Biochemist: The target is a nucleotidyl transferase of the AbiEii/AbiGii toxin family, from unclassified Lentisphaerota.

Its sequence is: MNKVLIGGRALVALGSARNTLDIDYLVDDKSTSEMFIRKNGEDYCNANGSKFFKEIYDIEKDRQIASAQSLLELKAYGWVQHSLNGNWKKVTDYEYDIKFLVQNHNVRKLDIVQKYLSKSEFEEVTKFINNIKI

The starting minibinder is: MVLRSFSREELREIYELAKEIIESKDPVAVAKKLQKRFGIGSSDVSESIAASPARLWAERLLREAKELL

In silico complex, binder last:
């Protein structure tokens, strides 16, 4: 089963200055329906537990590191989730990561995550992204 | 869920404060008041809150408080 590097370590590989000790992967683990798996000090986003993760996995499954576009989709999703939960430190970290991608990797449009957000959720995250200065 | 632990009177106050955040009456100031008074959201009071995340947070709180009331 291929695992695709995502999250902060993927962003470091793309040149981000924000360091992290977390190692995050996107997988399609058919043995469980859990969306999130923690195993051996690593975190897994499981396509078998989320239609959103499945759609991203199907695009990225042949890569070792997720593309900047898919990283943007994943970070936008997480920005919404952390906002909904009041996790303000995570929101700030995700805003930094989204700004990095927009400013350094020529991505801005969200093509996939819209289907998995409410109208107001999508409007707020696209407002944030579209206000980022190059 | 944190909201289940609040009294009905507390849930009504959370509902009204969440509604105030959504209606754009200085959403950051109201969000800080709600967080401080009820201890919901991040426990680190030094962290900044921005208007868009605060509105999303408030939308969730409003829905959950309404379901419990």
């Amino acid at each position: 089963m291929n695992k695709v590097l995502i999250g902060g370590r993927a962003l470091v590989a793309l040149g981000s200055a924000r360091n992290t000790l977390d190692i995050d992967y996107l997988v399609d683990d058919k043995s469980t329906s859990e969306m999130f798996i923690r195993k051996n000090g690593e975190d897994y986003c499981n396509a078998n537990g989320s239609k959103f993760f499945k759609e991203i996995y199907d695009i990225e499954k042949d890569r070792q590191i997720a593309s900047a576009q898919s990283l943007l989709e994943l970070k936008a999703y997480g920005w919404v989730q952390h906002s909904l939960n009041g996790n303000w430190k995570k929101v700030t970290d995700y805003e930094y990561d989204i700004k990095f991608l927009v400013q350094n990797h020529n991505v801005r449009k969200l093509d996939i995550v819209q289907k998995y957000l409410s109208k107001s959720e999508f409007e707020e995250v696209t407002k944030f992204i579209n206000n980022i200065k190059i | 869920m944190v909201l289940r632990s609040f009294s009905r009177e507390e849930l009504r106050e959370i509902y009204e404060l969440a509604k105030e955040i959504i209606e754009s009456k200085d959403p950051v100031a109201v969000a800080k008041k709600l967080q401080k008074r009820f201890g919901i959201g991040s426990s680190d009071v030094s962290e900044s809150i921005a208007a868009s995340p605060a509105r999303l947070w408030a939308e969730r709180l409003l829905r959950e408080a309404k379901e419990l009331l």

Structural biologist: Every structure and binding effect we discuss is a computed prediction, with no measurement behind it.

Biochemist: The first candidate changes binder Ile49 to Val. What happens?

Structural biologist: Ile49 sits in a loop and rests against the target's Trp88. The edit is predicted to weaken binding, so the starting design remains our baseline. Val49 still meets Trp88, and binder Val45 joins it, but binder Gln35 and Ser42 lose their contacts with that ring, and binder Glu47 leaves target Lys89. Removing a methyl group may make the loop settle differently.

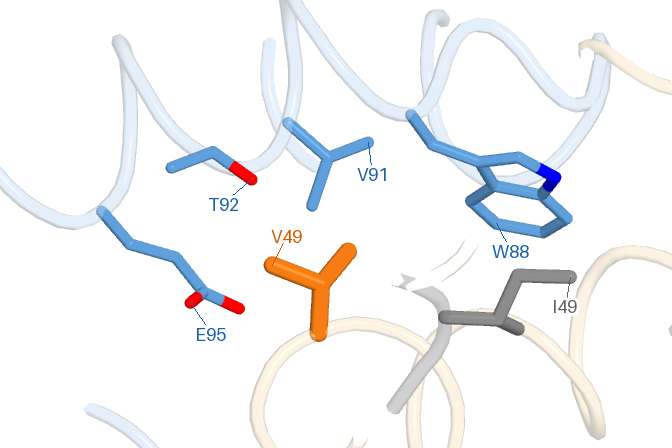
Binder Ile49 to Val, with the old binder overlaid on the new pose, showing the old side chain in gray, the new in orange, and target Trp88, Val91, Thr92 and Glu95 in blue. The close-ups each come from a single predicted structure, whose polar contacts are dashed; some don't hold up in repeat predictions, and the text doesn't count them.

Biochemist: What about Leu56 to Tyr with Arg60 to Tyr?

Structural biologist: Both are on the binder's third helix. Leu56 lies against target Trp79, Ser83, Glu121 and Glu124, while Arg60 hydrogen-bonds to target Asn85 and the Leu84 backbone. This candidate scores far below the baseline and cannot be placed reliably on the target. The bulky rings may crowd the helix face, though either edit could be responsible.

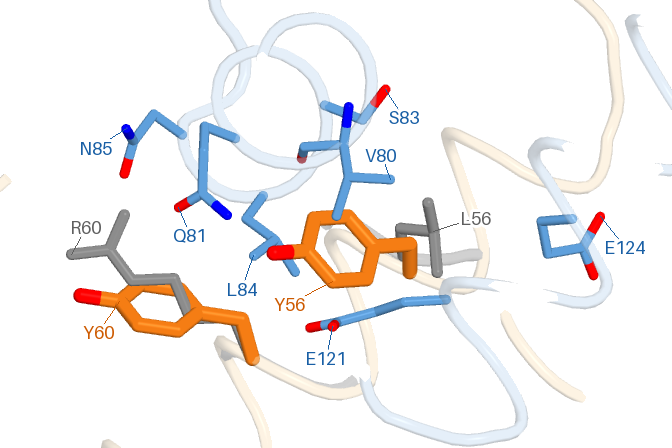
Binder Leu56 to Tyr and Arg60 to Tyr, overlaid on the earlier pose near target Ser83, Leu84, Asn85 and Glu121.

Biochemist: And Leu56 to Val alone?

Structural biologist: That isolates the leucine reaching toward target Trp79 and its neighbors. The candidate is predicted to bind more weakly, and its placement is uncertain. Valine is still hydrophobic, but shorter and less comfortable in a helix, so leucine's reach and shape probably matter.

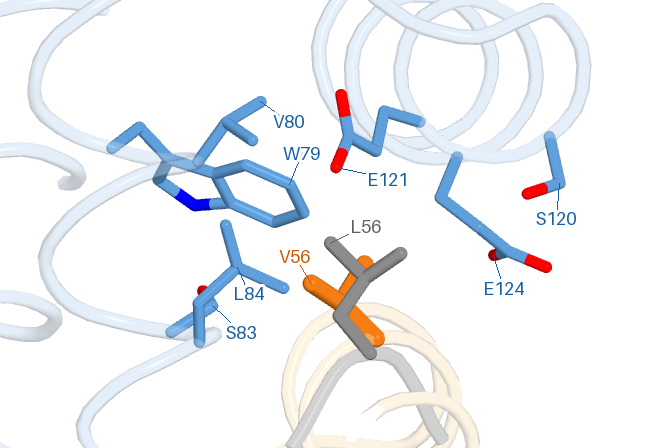
Binder Leu56 to Val among target Trp79, Ser83, Glu121 and Glu124.

Biochemist: How does Pro53 to Arg with Leu56 to Ile fare?

Structural biologist: Pro53, a helical turn before Leu56, nestles among target Trp79, Ser83, Trp88 and Val91. The modelled interface deteriorates sharply, leaving no dependable arrangement to inspect. A long, charged arginine plausibly fits badly in that largely nonpolar spot, and isoleucine branches near the backbone as valine does. The two effects cannot be separated.

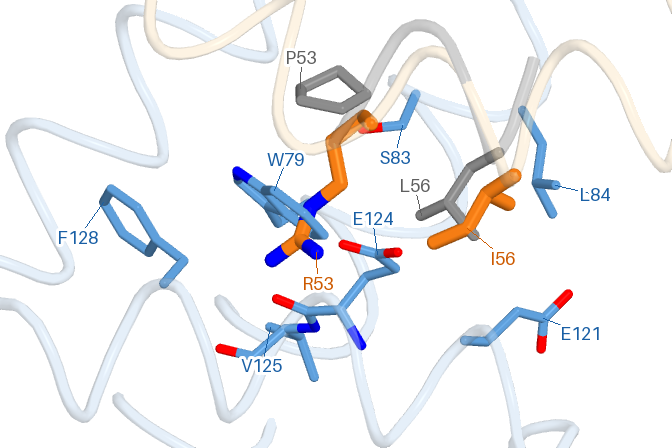
Binder Pro53 to Arg and Leu56 to Ile, overlaid on the earlier pose near target Trp79, Ser83 and Glu124.

Biochemist: What of Pro53 to Gly with Ala54 to Glu?

Structural biologist: Beside that enclosed proline, binder Ala54 only grazes target Trp88. The pair is greatly inferior by the score, and the new contacts are unresolved. Glycine offers no side chain for packing and can loosen a helix, while glutamate brings charge near an aromatic surface. Either might hurt.

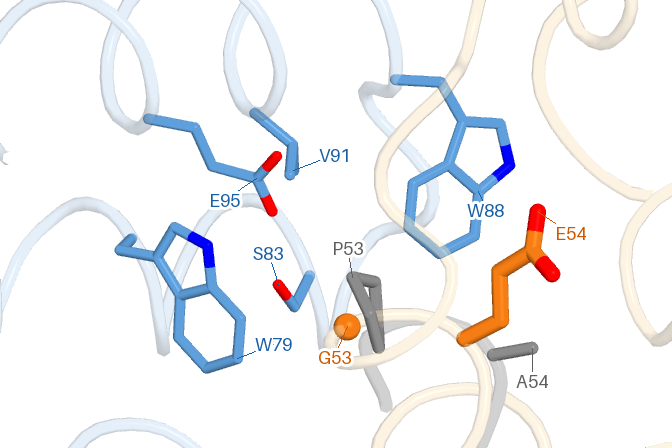
Binder Pro53 to Gly and Ala54 to Glu beside target Trp79, Trp88 and Val91.

Biochemist: Next comes Ala50 to Ser with Glu67 to Arg.

Structural biologist: Neither Ala50, in the binder's loop, nor Glu67, on its third helix, touches the target consistently. Together the edits are predicted to strengthen binding, and both enter the baseline. Ser50 now brushes target Glu95, while Arg67 makes no lasting contact. A hydroxyl could suit that carboxylate, and the charge reversal might act at a distance, but such sparse contacts don't explain the gain.

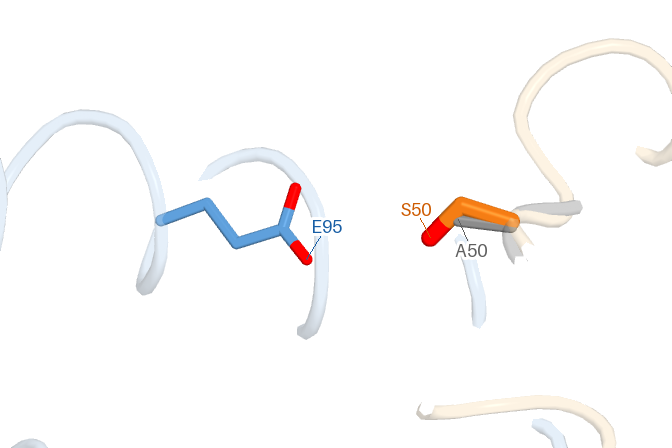
Binder Ala50 to Ser beside target Glu95.

Biochemist: What follows from Pro53 to Met with Glu59 to Ser?

Structural biologist: The proline lies against target Trp79 and Trp88, and Glu59, farther along the same helix, hydrogen-bonds to target Ser120. This candidate scores far below the new baseline, with no trustworthy bound structure. Methionine may be too large for the site, and serine may be too short to reach Ser120.

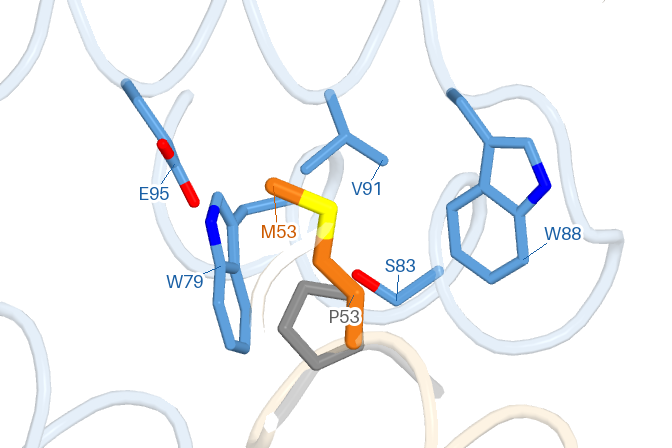
Binder Pro53 to Met among target Trp79, Ser83, Trp88 and Val91.

Biochemist: And Pro53 to Leu with Trp57 to Ile?

Structural biologist: Binder Trp57, a turn beyond the proline, leans on target Gly86 and Trp88. Binding is predicted to weaken greatly, and the binder's position is unclear. Hydrophobic character alone seems insufficient: leucine may overfill the proline's space, while isoleucine lacks tryptophan's broad face.

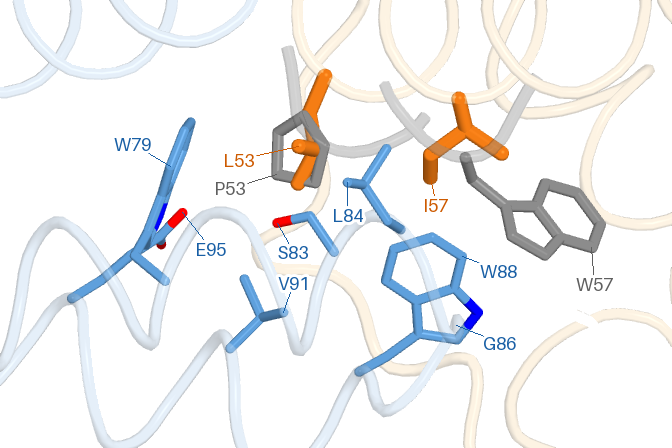
Binder Pro53 to Leu and Trp57 to Ile near target Trp79, Gly86 and Trp88.

Biochemist: How about Ser46 to Glu with Leu56 to Asn?

Structural biologist: Ser46, in the binder's loop, skims target Trp88, and Leu56 spans target Trp79 and Glu124. The modelled interface deteriorates badly, and no new contacts can be assigned with confidence. Putting a polar amide where leucine packs is a plausible cause, although the glutamate may contribute.

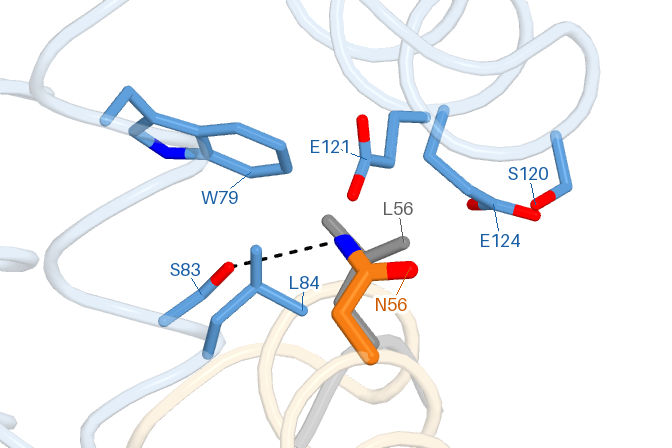
Binder Leu56 to Asn among target Trp79, Ser83, Glu121 and Glu124.

Biochemist: What do Leu56 to Glu and Arg60 to Lys do?

Structural biologist: The leucine's neighbors include target Glu121 and Glu124, and the arginine bonds to target Leu84 and Asn85. This candidate is predicted to bind far more weakly, without a reliable placement. The new glutamate would probably be repelled by those acids. Lysine keeps arginine's charge but may not reproduce its hydrogen bonds.

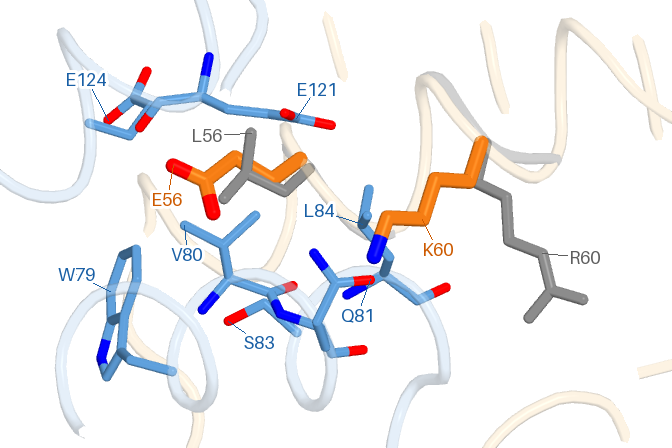
Binder Leu56 to Glu and Arg60 to Lys, overlaid on the earlier pose near target Leu84, Glu121 and Glu124.

Biochemist: Take Ser42 to Asn with Trp57 to Gln.

Structural biologist: Binder loop residue Ser42 forms a backbone-to-backbone hydrogen bond with target Gly86, and Trp57 covers target Gly86 and Trp88. The result is inferior by the score. Asn42 keeps the backbone bond, while Gln57 touches target Leu84 and Trp88. Lost aromatic surface is the likelier cost, though that edit is not isolated.

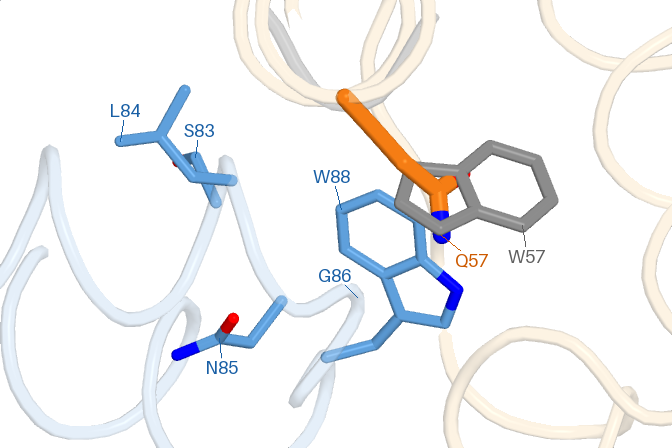
Binder Trp57 to Gln beside target Leu84, Gly86 and Trp88.

Biochemist: What does Ser52 to Asn do by itself?

Structural biologist: At the start of the binder's third helix, Ser52 touches target Trp79 and hydrogen-bonds to target Glu124. The edit is predicted to weaken binding. Asparagine keeps the same interactions, so the contacts offer no explanation. Perhaps the smaller serine makes them with less strain.

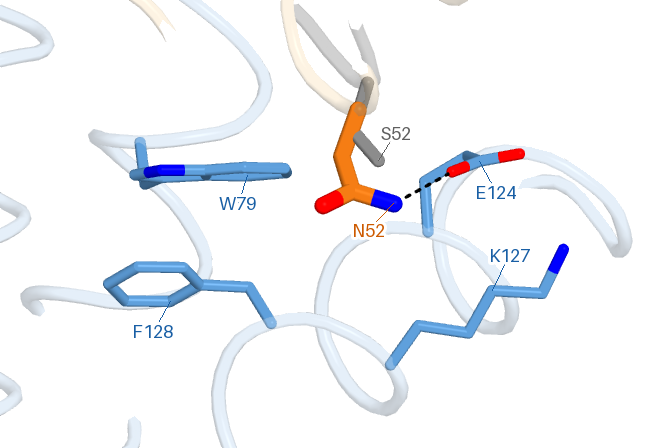
Binder Ser52 to Asn near target Trp79, Glu124, Lys127 and Phe128.

Biochemist: And Gln35 to Lys with Ala54 to Gly?

Structural biologist: Gln35, on the binder's second helix, hydrogen-bonds to target Trp88, which Ala54 only grazes. The candidate scores about level with the baseline and is not kept. Gly54 still grazes the ring, but Lys35 loses contact, and binder Ser42 loses its bond to target Gly86. In possible compensation, binder Ser46 settles against Trp88, and binder Arg55 is no longer near the similarly charged target Lys127.

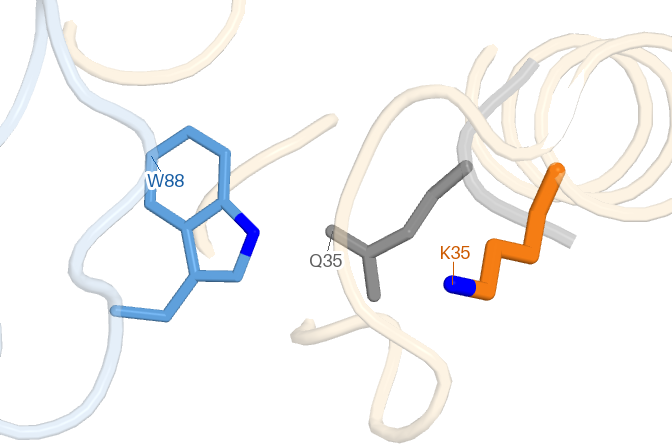
Binder Gln35 to Lys near target Trp88.

Biochemist: How does Ser48 to Asn fare?

Structural biologist: This binder loop residue has only glancing contact with target Trp88 and Thr92. Predicted binding is essentially unchanged, and the baseline stays. Asn48 just brushes Thr92. Elsewhere, binder Met1 meets target Asn85, and binder Pro53 leaves target Ser83. Position 48 seems too peripheral for this swap to matter.

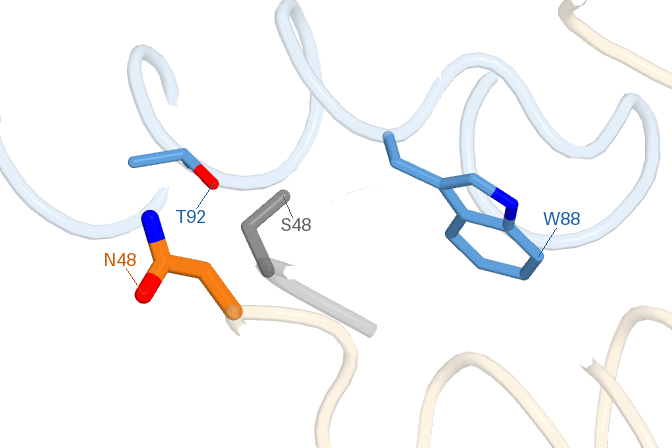
Binder Ser48 to Asn near target Trp88 and Thr92.

Biochemist: What about Ile49 to Thr with Leu61 to Met?

Structural biologist: Ile49 rests on target Trp88, whereas Leu61, on the binder's third helix, has no consistent target partner. The modelled interface deteriorates. Thr49 still reaches Trp88 and Met61 remains unengaged. A smaller, more polar residue may cover the ring less well, though methionine could also disturb the binder's own packing.

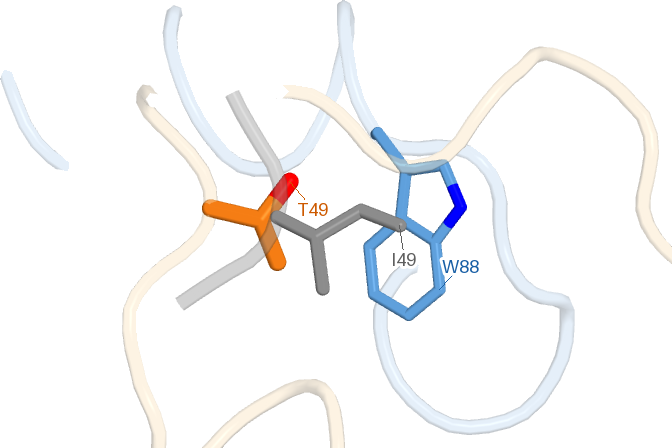
Binder Ile49 to Thr beside target Trp88.

Biochemist: And Ile49 to Leu with Arg55 to Asn?

Structural biologist: Ile49 again starts against target Trp88. Arg55, on the third helix, forms a salt bridge with target Glu124 in this baseline, despite lying near target Lys127. The candidate scores far below the baseline. Leu49 keeps Trp88 and adds target Val91, and binder Ser50 bonds to target Glu95, but binder Gln35 loses its bond to Trp88. Asn55 hardly reaches Glu124, which now lies close to binder Glu59. Trading a salt bridge for repulsion between acids may dominate, though leucine could share the blame.

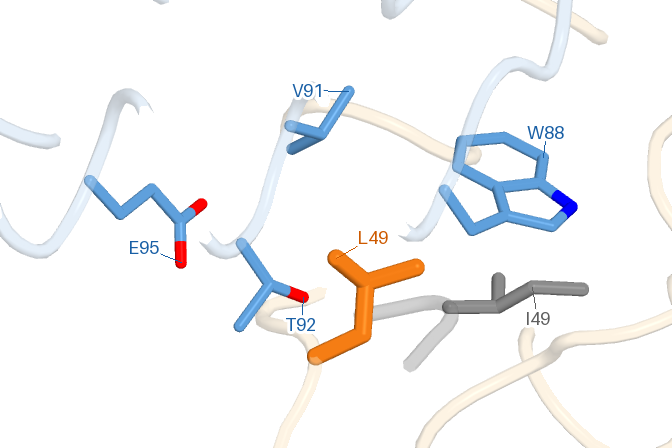
Binder Ile49 to Leu near target Trp88, Val91 and Glu95, with the old binder overlaid on the new pose.

Biochemist: What happens with Pro53 to Ala?

Structural biologist: This is the proline surrounded by target Trp79, Ser83, Trp88 and Val91. The candidate is predicted to bind much more tightly and becomes the baseline. Ala53 packs only against Trp79, but the binder's loop engages further: Ser42 hydrogen-bonds to target Asn87, Ile49 reaches target Val91, and the Ser50 backbone bonds to target Glu95. Alanine may let the surfaces settle together where larger residues would obstruct them, while supplying the methyl group and helix stability that glycine lacks.

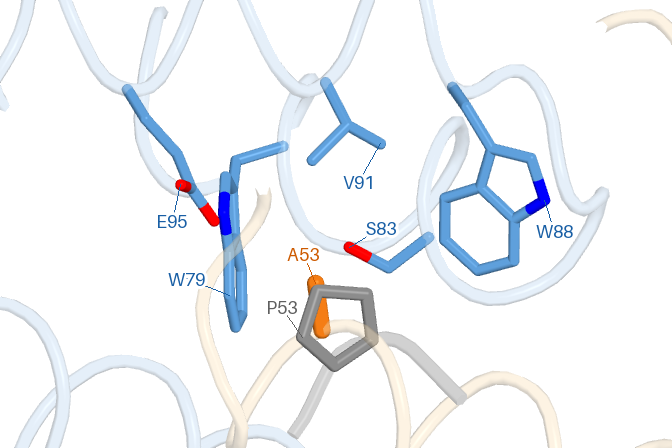
Binder Pro53 to Ala among target Trp79, Ser83, Trp88 and Val91.

Biochemist: Next is Gln35 to Asn with Ser46 to Pro.

Structural biologist: In this baseline, binder Gln35 only skims target Trp88, and Ser46 has no stable target contact. The modelled interface improves, and both edits are carried forward. Asn35 remains marginal, while Pro46 lies against Trp88. Binder Ser42 exchanges its bond to target Asn87 for one to the Trp88 backbone. Proline pairs well with aromatic rings and may stiffen the loop, but its share of the gain is unknown.

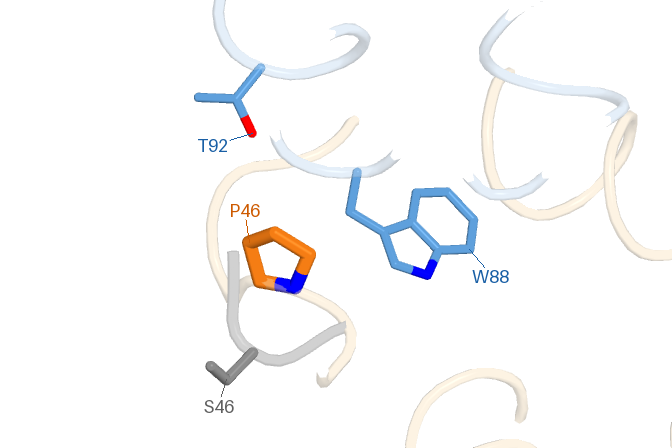
Binder Ser46 to Pro beside target Trp88 and Thr92.

Biochemist: What does Ile49 to Val do on this baseline?

Structural biologist: Ile49 now contacts both Trp88 and Val91 on the target. The candidate scores about the same, so isoleucine stays. Valine retains both partners. Since this edit scores below the starting design when made there, its cost apparently depends on context, and the revised loop may accommodate a shorter side chain more easily.

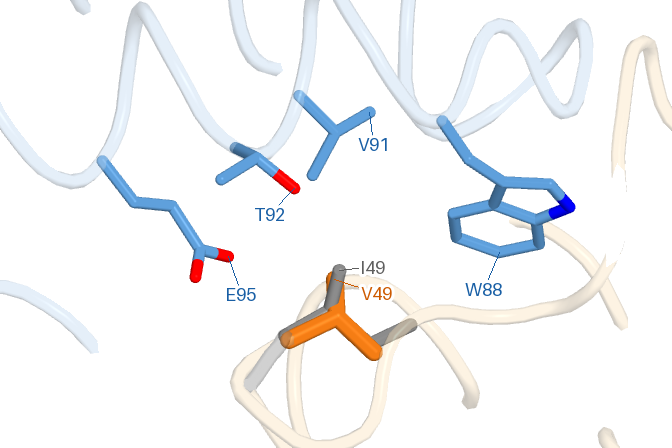
Binder Ile49 to Val near target Trp88, Val91, Thr92 and Glu95.

Biochemist: Which design comes out best overall?

Structural biologist: The one combining Gln35 to Asn, Ser46 to Pro, Ala50 to Ser, Pro53 to Ala and Glu67 to Arg. It is predicted to bind far more tightly than the start, and its interface is modelled with confidence.

Its sequence is: MVLRSFSREELREIYELAKEIIESKDPVAVAKKLNKRFGIGSSDVPESISASAARLWAERLLREAKRLL

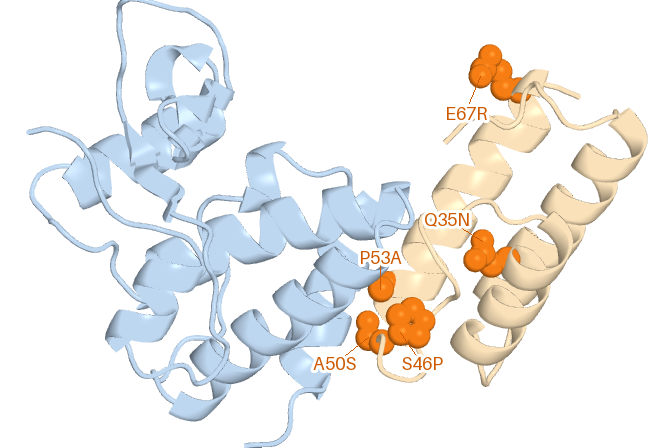
The whole final complex, with the target pale blue, the binder pale orange and the side chains that differ from the start as orange spheres.

Biochemist: So what does this target want from a binder?

Structural biologist: The predictions favor a closely fitting helix with small residues facing target Trp79: Ser52, which also hydrogen-bonds to target Glu124, and Ala53, the clearest gain from a single edit. They favor leucine at binder position 56, reaching target Trp79, Val80, Ser83 and Leu84 as well as Glu121 and Glu124. Long polar side chains surround it, with binder Arg55 pairing with target Glu124, binder Glu59 with target Ser120, and binder Arg60 with target Asn85. The case for those rests on contacts and paired edits.

Target Trp88 appears to want nonpolar cover, supplied by binder Val45, Pro46, Ile49 and Trp57, with valine an acceptable alternative at 49 in the final setting. Hydrogen bonds flank that patch, from binder Ser42 to the target's Gly86 and Trp88 backbone, and from binder Ser50 to target Glu95.

The predictions argue against shortening binder Leu56 to valine or enlarging Ser52 to asparagine. With less certainty, because the edits come in pairs, they also disfavor glycine or bulky residues at binder position 53, isoleucine or polar, acidic or aromatic residues at 56, threonine at 49, and giving up the ring at 57 or the salt bridge at 55.